A binder for this site has to meet a helical surface crowded with charge. Lysines, arginines and glutamates surround a few leucines, a methionine and an isoleucine, so the nonpolar groups must be covered without leaving their polar neighbors short of partners. The target was a WXG100 family type VII secretion target from Actinomycetes, and the binder was an antibody Fv. All structures were computed, and every binding outcome is a prediction drawn from a modeled interface, not a measurement.

Target sequence: MSNLRGGNLEEMRLMSKMFSENAGKLNGIISVLNSRTAGSEHIWTGPAADRFRTAWSEARASFEKMRLALDEASTAVNKSAQNIETATR

Starting design: VH: QVQLVQSGAEVKKPGASVKVSCKASGYSSRIPFINWVRQAPGQGLEWMGWIYSSSGITNYAQKVQGRVTMTADTSTSTAYMDLRSLRSDDTAVYYCAREYRPDSSYYYYIMDVWGQGTTVTVSS VL: DIVMTQTPLSLSVTPGQPASISCKSSQSFVSKYSNLRFYWYLQKPGQPPQLLIYEGSKRASGVPDRFSGSGSGTDFTLKISRVEAEDVGIYYCMQALQSPYTFGQGTKVEIK

Structure prediction before any mutation:
Amino acid sequence: MSNLRGGNLEEMRLMSKMFSENAGKLNGIISVLNSRTAGSEHIWTGPAADRFRTAWSEARASFEKMRLALDEASTAVNKSAQNIETATR
Amino acid sequence: QVQLVQSGAEVKKPGASVKVSCKASGYSSRIPFINWVRQAPGQGLEWMGWIYSSSGITNYAQKVQGRVTMTADTSTSTAYMDLRSLRSDDTAVYYCAREYRPDSSYYYYIMDVWGQGTTVTVSS
Amino acid sequence: DIVMTQTPLSLSVTPGQPASISCKSSQSFVSKYSNLRFYWYLQKPGQPPQLLIYEGSKRASGVPDRFSGSGSGTDFTLKISRVEAEDVGIYYCMQALQSPYTFGQGTKVEIK
């Protein structure tokens, strides 16, 4: 793999950092919504409330997979930058 | 071995500005993230933000947004933190710290090398 | 902002005895694999902070194996199996899960 511009490794490492930062933000969103949903047991009961909390539990699993995908993307970009750096020395 | 050497102590009046420098020696071809962290007397650590030195892209803590400017000069391997409109509660030791991803390990960044600290005193 | 709460804030330990410091996060770290953005630092008297533990449990280079980190979700622990004189200082937990990065209040460890 050839990179004809010297700044590409630097841009890739910044991109890797940005994916990592956004994975952290998504963790925060999941954490806040999960806390609010768990706390709703004290103020909202009945079949509709139970269905909502079950649906959130299922949705949470999907959001956690998305968060992991962001971290894996960050890692993949970083690994690619390292491989390019090693190959060009 | 990488070292971060910071500028000397400063005494300022309220309303003034201060610019702290952080010079890297042993700096590799990798371009690090430089974090700024301060510590008020007898208190804990407070993160102020980071700069990616090669691009000048920054990420500031909301608490200091609008009063802080972080810059870097790659030709001298020096990062700068400029804090404006100083108040007495800005009295602190200001640290710079290198943040980077040390190997092919997935996911983590570390702040392993810290400057010696710069004492900034803001008093009437 | 994520609030990191340490307990205790002060420890006085006989040399050679174990010590344990707890850190509780106001937000959960939802994955315990590659996404743990939790750290421990030691600040010895008159020195800048030094990294002890990253990713919740991994020791930084040069850190003795008497230091260990553990935890998940909101609860994290730093243990020192045998405290030595060189371990004196203030221990901070830190999260880099989201901006602003935040530290606990610190736990001062002293030798009796």
């Amino acid at each position: 793999m050839s990179n004809l511009r010297g700044g590409n490794l630097e841009e890739m490492r910044l991109m890797s950092k940005m994916f990592s930062e956004n994975a952290g933000k998504l963790n925060g969103i999941i954490s806040v919504l999960n806390s609010r949903t768990a706390g709703s047991e004290h103020i909202w009961t009945g079949p509709a409330a139970d269905r909502f909390r079950t649906a959130w539990s299922e949705a949470r699993a999907s959001f956690e997979k998305m968060r992991l995908a962001l971290d894996e993307a960050s890692t993949a970009v970083n690994k690619s930058a390292q491989n390019i750096e090693t190959a060009t020395r | 071995q990488v070292q971060l050497v910071q500028s000397g102590a400063e005494v300022k009046k309220p309303g003034a500005s201060v610019k702290v420098s952080c010079k890297a020696s042993g700096y590799s071809s990798r371009i690090p993230f430089i974090n700024w962290v301060r510590q008020a007397p007898g208190q804990g650590l407070e993160w102020m933000g980071w700069i990616y030195s090669s691009s000048g892209i920054t990420n500031y803590a909301q608490k200091v947004q609008g009063r802080v400017t972080m810059t870097a000069d790659t030709s001298t391997s020096t990062a700068y933190m400029d804090l404006r409109s100083l108040r007495s509660d800005d009295t602190a030791v200001y640290y710079c710290a290198r943040e980077y991803r040390p190997d092919s390990s997935y996911y983590y960044y570390i702040m392993d090398v810290w400057g010696q600290g710069t004492t900034v005193t803001v008093s009437s | 902002d994520i609030v990191m709460t340490q307990t205790p804030l002060s420890l006085s330990v006989t040399p050679g005895q174990p010590a344990s410091i707890s850190c509780k996060s106001s937000q959960s770290f939802v994955s315990k694999y590659s996404n743990l953005r939790f750290y421990w630092y030691l600040q010895k008297p008159g020195q800048p902070p030094q990294l002890l533990i990253y990713e919740g449990s991994k020791r930084a280079s040069g850190v003795p194996d008497r230091f260990s980190g553990s935890g998940s979700g909101t609860d994290f622990t730093l243990k020192i199996s045998r405290v030595e004189a060189e371990d004196v200082g203030i221990y901070y937990c830190m999260q880099a899960l989201q901006s602003p990065y935040t530290f606990g209040q610190g736990t001062k460890v002293e030798i009796k």

Residues are numbered sequentially along each chain, not by an antibody scheme. Binder residues are marked HC (heavy chain) or LC (light chain), and unmarked residues belong to the target. The starting design served as the first lead.

Trial 1 changed HC Tyr52 to Val, HC Arg101 to Tyr and LC Ser31 to Glu, and was predicted to diminish binding greatly. In CDR-H2, HC Tyr52 had rested on Leu14 and hydrogen-bonded to the Glu10 backbone. In CDR-H3, HC Arg101 had bonded to Ser74 and lain against Asn78, while LC Ser31 in CDR-L1 had bonded to Arg67. The variant could not be placed reliably, so its contacts were unknown and no single mutation could be blamed.

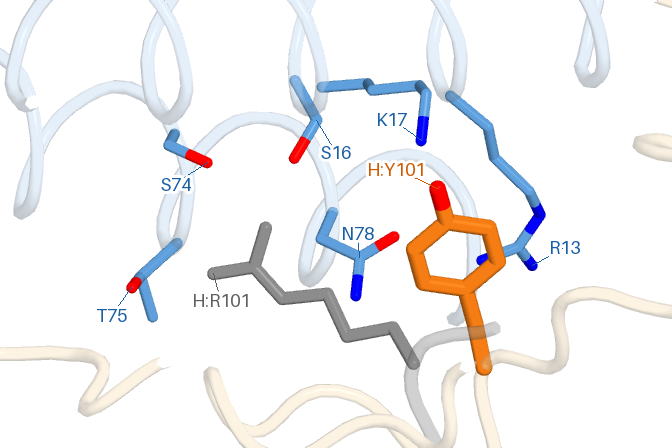
HC Arg101 to Tyr near target Ser16, Ser74, Thr75 and Asn78, with the old side chain gray, the new one orange and target residues blue. Dashes in these pictures mark polar contacts in a single prediction; a bond that most other predictions lack is treated as absent in the text.

Trial 2, LC Val30 to Pro in CDR-L1, left predicted binding about the same. Valine had touched Glu64, whereas proline lay against Asn27 and Arg67. LC Gln98 gained contact with Gly24, but LC Ser31 lost its bond to Arg67 and LC Leu97 left Asn27. The gains and losses appeared to cancel, and the mutation was not kept.

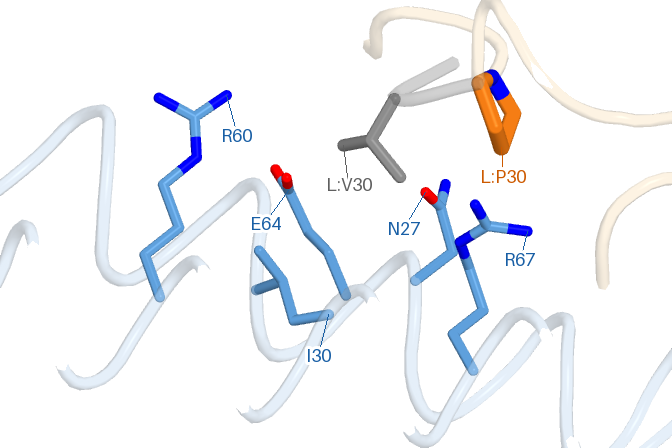
LC Val30 to Pro beside target Asn27, Glu64 and Arg67.

In trial 3, LC Phe29 to Leu gave a much poorer predicted binder. This CDR-L1 phenylalanine had made no consistent contact with the target, yet the variant had no dependable pose. Contacts did not explain the loss. The ring may have supported the loop from within.

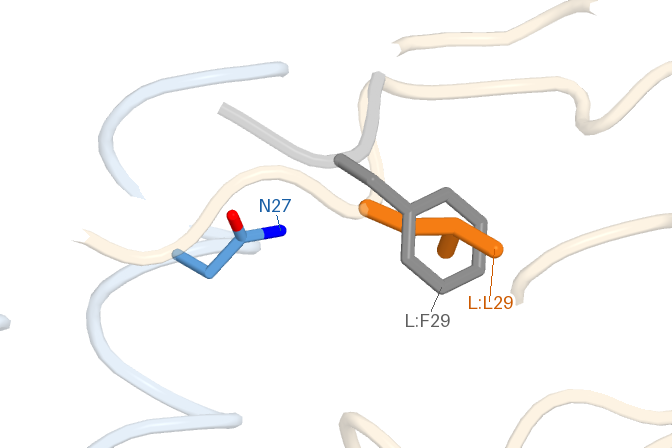
LC Phe29 to Leu near target Asn27, with the variant laid onto the earlier pose.

Trial 4 combined HC Arg30 to Trp, LC Ser31 to Trp and LC Tyr101 to Trp, and predicted binding diminished. In CDR-H1, HC Arg30 had paired with Glu85 and bonded to Gln82, despite the like charge of nearby Arg13. LC Ser31 had bonded to Arg67, and LC Tyr101 in CDR-L3 to Lys17 and Glu21. No trustworthy pose emerged. Bulky indoles probably substituted badly for these polar groups, though their separate effects were unresolved.

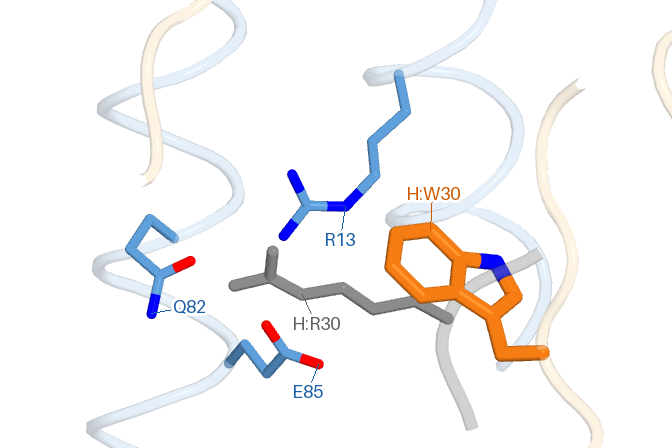
HC Arg30 to Trp near target Arg13, Gln82 and Glu85, with the variant laid onto the earlier pose.

Trial 5 paired LC Val30 to Ile with LC Tyr33 to Phe, both in CDR-L1, and was predicted to boost binding. Where valine had touched Glu64, isoleucine packed against target Asn27, Ile30 and Ser31, and its backbone bonded to Asn27. The tyrosine had lacked a stable contact, but phenylalanine reached Leu68. HC Asn59 also gained a bond to Glu21. Covering more nonpolar surface plausibly helped, although this trial could not divide the credit. Both mutations entered the current lead.

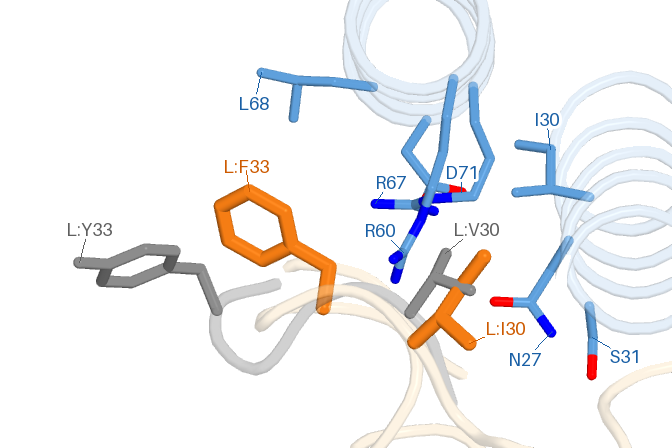
LC Val30 to Ile and LC Tyr33 to Phe near target Asn27, Ile30, Ser31 and Leu68.

With LC Lys32 to Pro, trial 6 produced a better predicted binder. The lysine had held no lasting contact, while proline sat against Leu68 and made a backbone hydrogen bond to Arg67. LC Ser31 now bonded to Arg67 through its backbone instead, and LC Phe33 met Asp71, though the HC Asn59 bond disappeared. Proline may have stiffened CDR-L1 in a suitable shape, and it removed a positive charge near Arg67. It was carried forward.

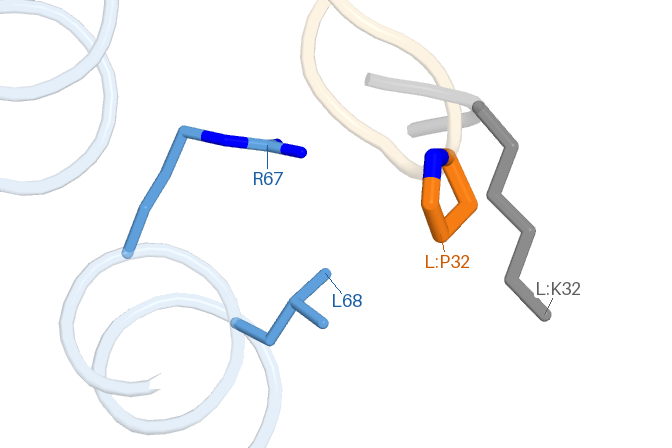
LC Lys32 to Pro beside target Arg67 and Leu68.

Trial 7 took LC Ser31 to Gly, which sharply diminished predicted binding. The serine's backbone bond to Arg67 gave way to a glancing contact. LC Ile30 also left Arg67 and LC Pro32 left Leu68, and gains elsewhere, such as HC Tyr107 on Thr75, did not compensate. Since glycine retains the backbone groups, the likely cause was a looser or reshaped loop. The serine stayed.

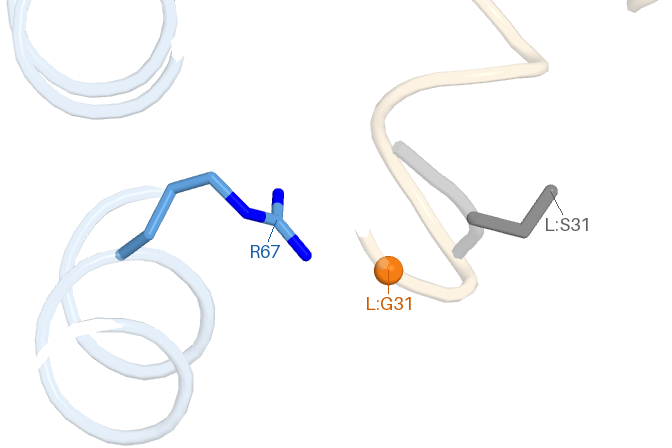
LC Ser31 to Gly beside target Arg67.

Trial 8 introduced HC Ser54 to Ala, HC Ile57 to Val and HC Tyr108 to Met, together predicted to boost binding. In CDR-H2, alanine touched Glu10 as serine had, and valine covered Leu14 as isoleucine had. In CDR-H3, methionine only grazed Ser20 and Asp71, like the tyrosine before it. HC Arg101 lost a bond to Thr75. These contacts offered no explanation for the gain, and all three mutations joined the current lead as a set.

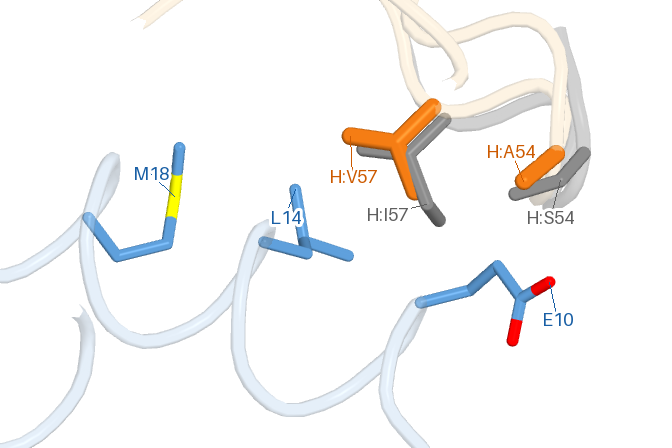
HC Ile57 to Val and HC Ser54 to Ala near target Glu10, Leu14 and Met18.

HC Pro102 to Asp, in trial 9, made for a better predicted binder. Neither residue engaged the target steadily, but neighboring HC Arg101 regained Thr75, HC Tyr107 settled on Lys79 and LC Phe33 met Arg67. Meanwhile HC Trp50 lost Glu21 and LC Ile30 stopped packing against Arg67. The benefit was probably indirect, perhaps because removing proline let CDR-H3 adjust. The aspartate was retained.

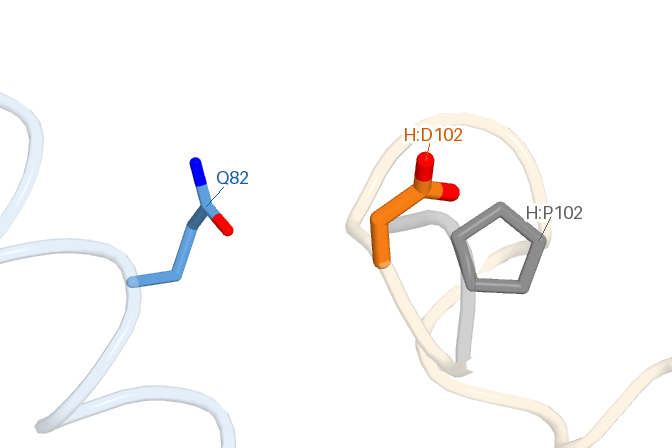
HC Pro102 to Asp near target Gln82.

Trial 10 returned LC Ile30 to Val, and predicted binding fell. Isoleucine had packed against target Asn27, Ile30 and Glu64, with backbone bonds to Asn27 and Arg67. The shorter valine lost both the target's Ile30 and the Arg67 bond. This isolated one mutation from trial 5 and suggested that, in the current lead, the extra carbon mattered for reaching that hydrophobic spot. Isoleucine remained.

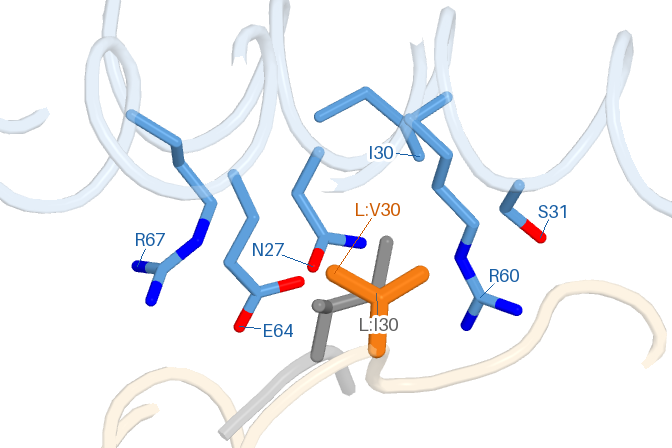
LC Ile30 to Val near target Asn27, Ile30, Glu64 and Arg67.

In trial 11, LC Ile30 to Phe was a poorer predicted binder. Phenylalanine kept the backbone bonds and the contacts with target Ile30 and Glu64, but packed against Ser31 in place of Asn27. LC Ser34 gained a bond to Asp71 while losing its packing on Asp71 and Glu72, and LC Ser99 lost Glu21. The larger ring seemed to disturb the fit nearby, and it was dropped.

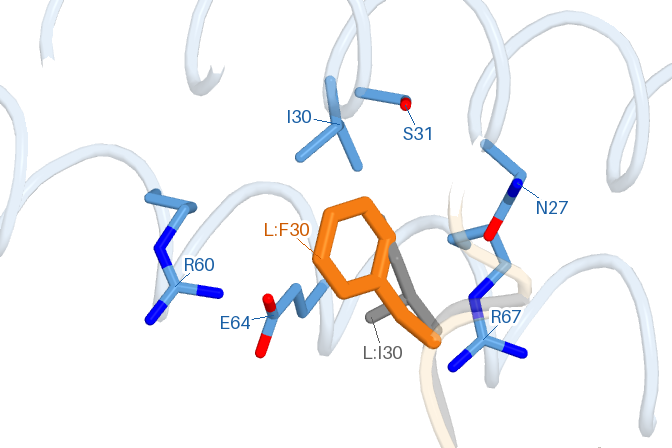
LC Ile30 to Phe near target Asn27, Ile30, Ser31 and Glu64.

Trial 12 changed HC Phe33 to Ile in CDR-H1 and was predicted to diminish binding. The ring had spanned Leu14 and Lys17, whereas isoleucine reached only Lys17. New bonds formed from HC Tyr52 to Glu10 and from LC Arg37 to Ser20, but HC Tyr107 left Lys79 and LC Ser34 lost contacts with Asp71. A broad aromatic face apparently suited the leucine and the lysine's hydrocarbon stem better. The current lead was unchanged.

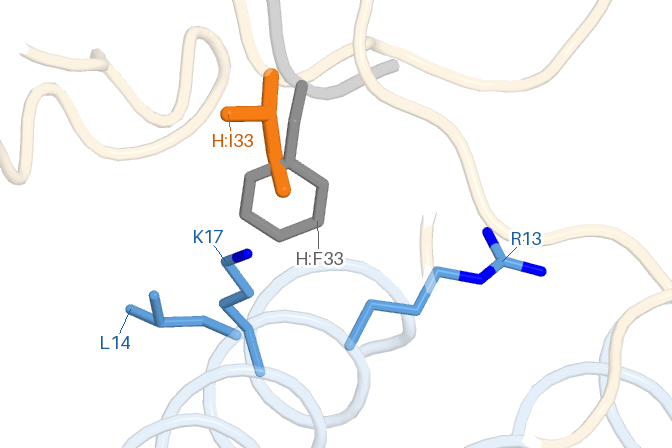
HC Phe33 to Ile beside target Arg13, Leu14 and Lys17.

For LC Ser34 to Gly in trial 13, predicted binding dropped steeply. This CDR-L1 serine had bonded to Thr75, packed against Asp71 and Glu72, and held Asp71 through its backbone. Glycine kept none of these contacts, and LC Pro32 and LC Phe33 lost their hold on Arg67. New bonds from HC Trp50 and HC Asn59 to Glu21 fell short of compensating. Serine probably provided both a polar anchor and loop order, and it was kept.

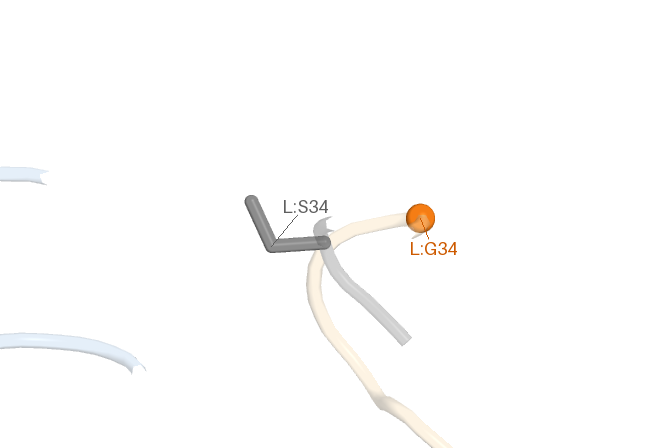
LC Ser34 to Gly, with the old binder laid onto the new pose and no target residue close enough to be drawn.

Trial 14, LC Tyr101 to Phe, yielded a poorer predicted binder. The tyrosine had hydrogen-bonded to Lys17 and Glu21, while phenylalanine merely brushed Lys17. HC Tyr109 also lost Lys17 and HC Tyr107 lost Lys79, although HC Tyr106 gained packing around Asn78. The two side chains differ only by a hydroxyl, which pointed to that group as the link to the charged pair. Tyrosine stayed.

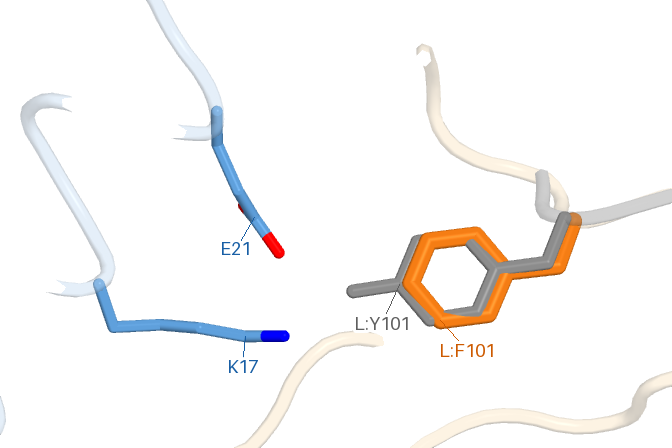
LC Tyr101 to Phe beside target Lys17 and Glu21.

Trial 15 brought together HC Arg101 to Ser, HC Tyr107 to Ser and LC Leu97 to Arg, and was predicted to diminish binding severely. HC Arg101 had bonded to Ser16, Ser74 and Thr75 and lain along Asn78. HC Tyr107 had covered Lys79, and LC Leu97 in CDR-L3 had fitted against Gly24 and Asn27. The variant's placement was too uncertain to read. The serines probably lacked reach and the new arginine may have crowded the helix, but the effects could not be separated. None was kept.

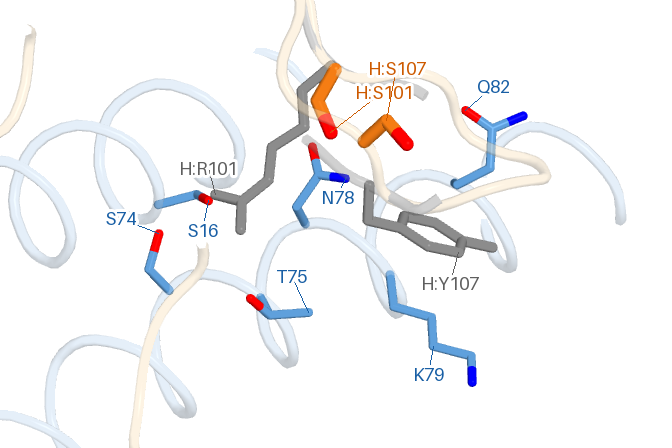
HC Arg101 to Ser and HC Tyr107 to Ser near target Ser16, Ser74, Thr75, Asn78 and Lys79, with the variant laid onto the earlier pose.

The best design overall was the lead from trial 9, a far better predicted binder than the start, with a confidently modeled interface. It carried HC Ala54, HC Val57, HC Asp102 and HC Met108, along with LC Ile30, LC Pro32 and LC Phe33.

Final design: VH: QVQLVQSGAEVKKPGASVKVSCKASGYSSRIPFINWVRQAPGQGLEWMGWIYSASGVTNYAQKVQGRVTMTADTSTSTAYMDLRSLRSDDTAVYYCAREYRDDSSYYMYIMDVWGQGTTVTVSS VL: DIVMTQTPLSLSVTPGQPASISCKSSQSFISPFSNLRFYWYLQKPGQPPQLLIYEGSKRASGVPDRFSGSGSGTDFTLKISRVEAEDVGIYYCMQALQSPYTFGQGTKVEIK

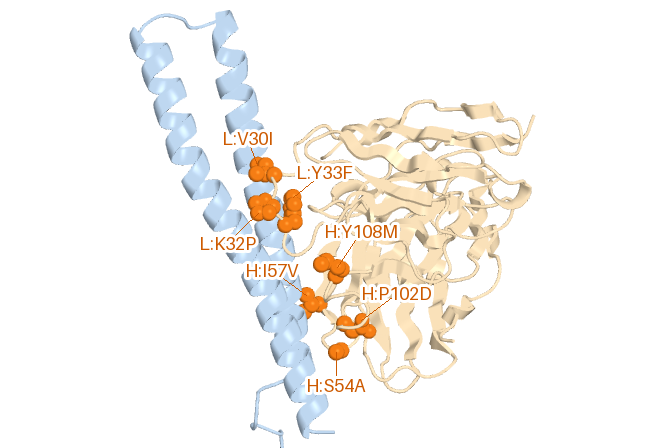
The whole final complex, with the target pale blue, the binder pale orange and the side chains that differ from the start shown as orange spheres.

For this target, the predictions favored an ordered CDR-L1 lying along Arg67, Leu68 and Asp71. That meant a mid-sized branched hydrophobe at LC Ile30 to reach the target's Ile30, proline at LC 32, and serines at LC 31 and LC 34. Around Lys17 they favored an aromatic at HC Phe33 that also covered Leu14, and a hydroxyl at LC Tyr101 that also bonded to Glu21. The modeled interface further rested on HC Glu99 pairing with Lys17, HC Arg30 pairing with Glu85, HC Trp50 and HC Tyr52 covering Met18 and Leu14, and the long HC Arg101 reaching Ser16, Ser74 and Thr75, though none of these was tested alone. Away from direct contact, the predictions preferred phenylalanine to leucine at LC 29 and aspartate to proline at HC 102. They argued against glycine at LC 31 or LC 34, a smaller or bulkier hydrophobe in place of LC Ile30, and replacing several polar anchors at once.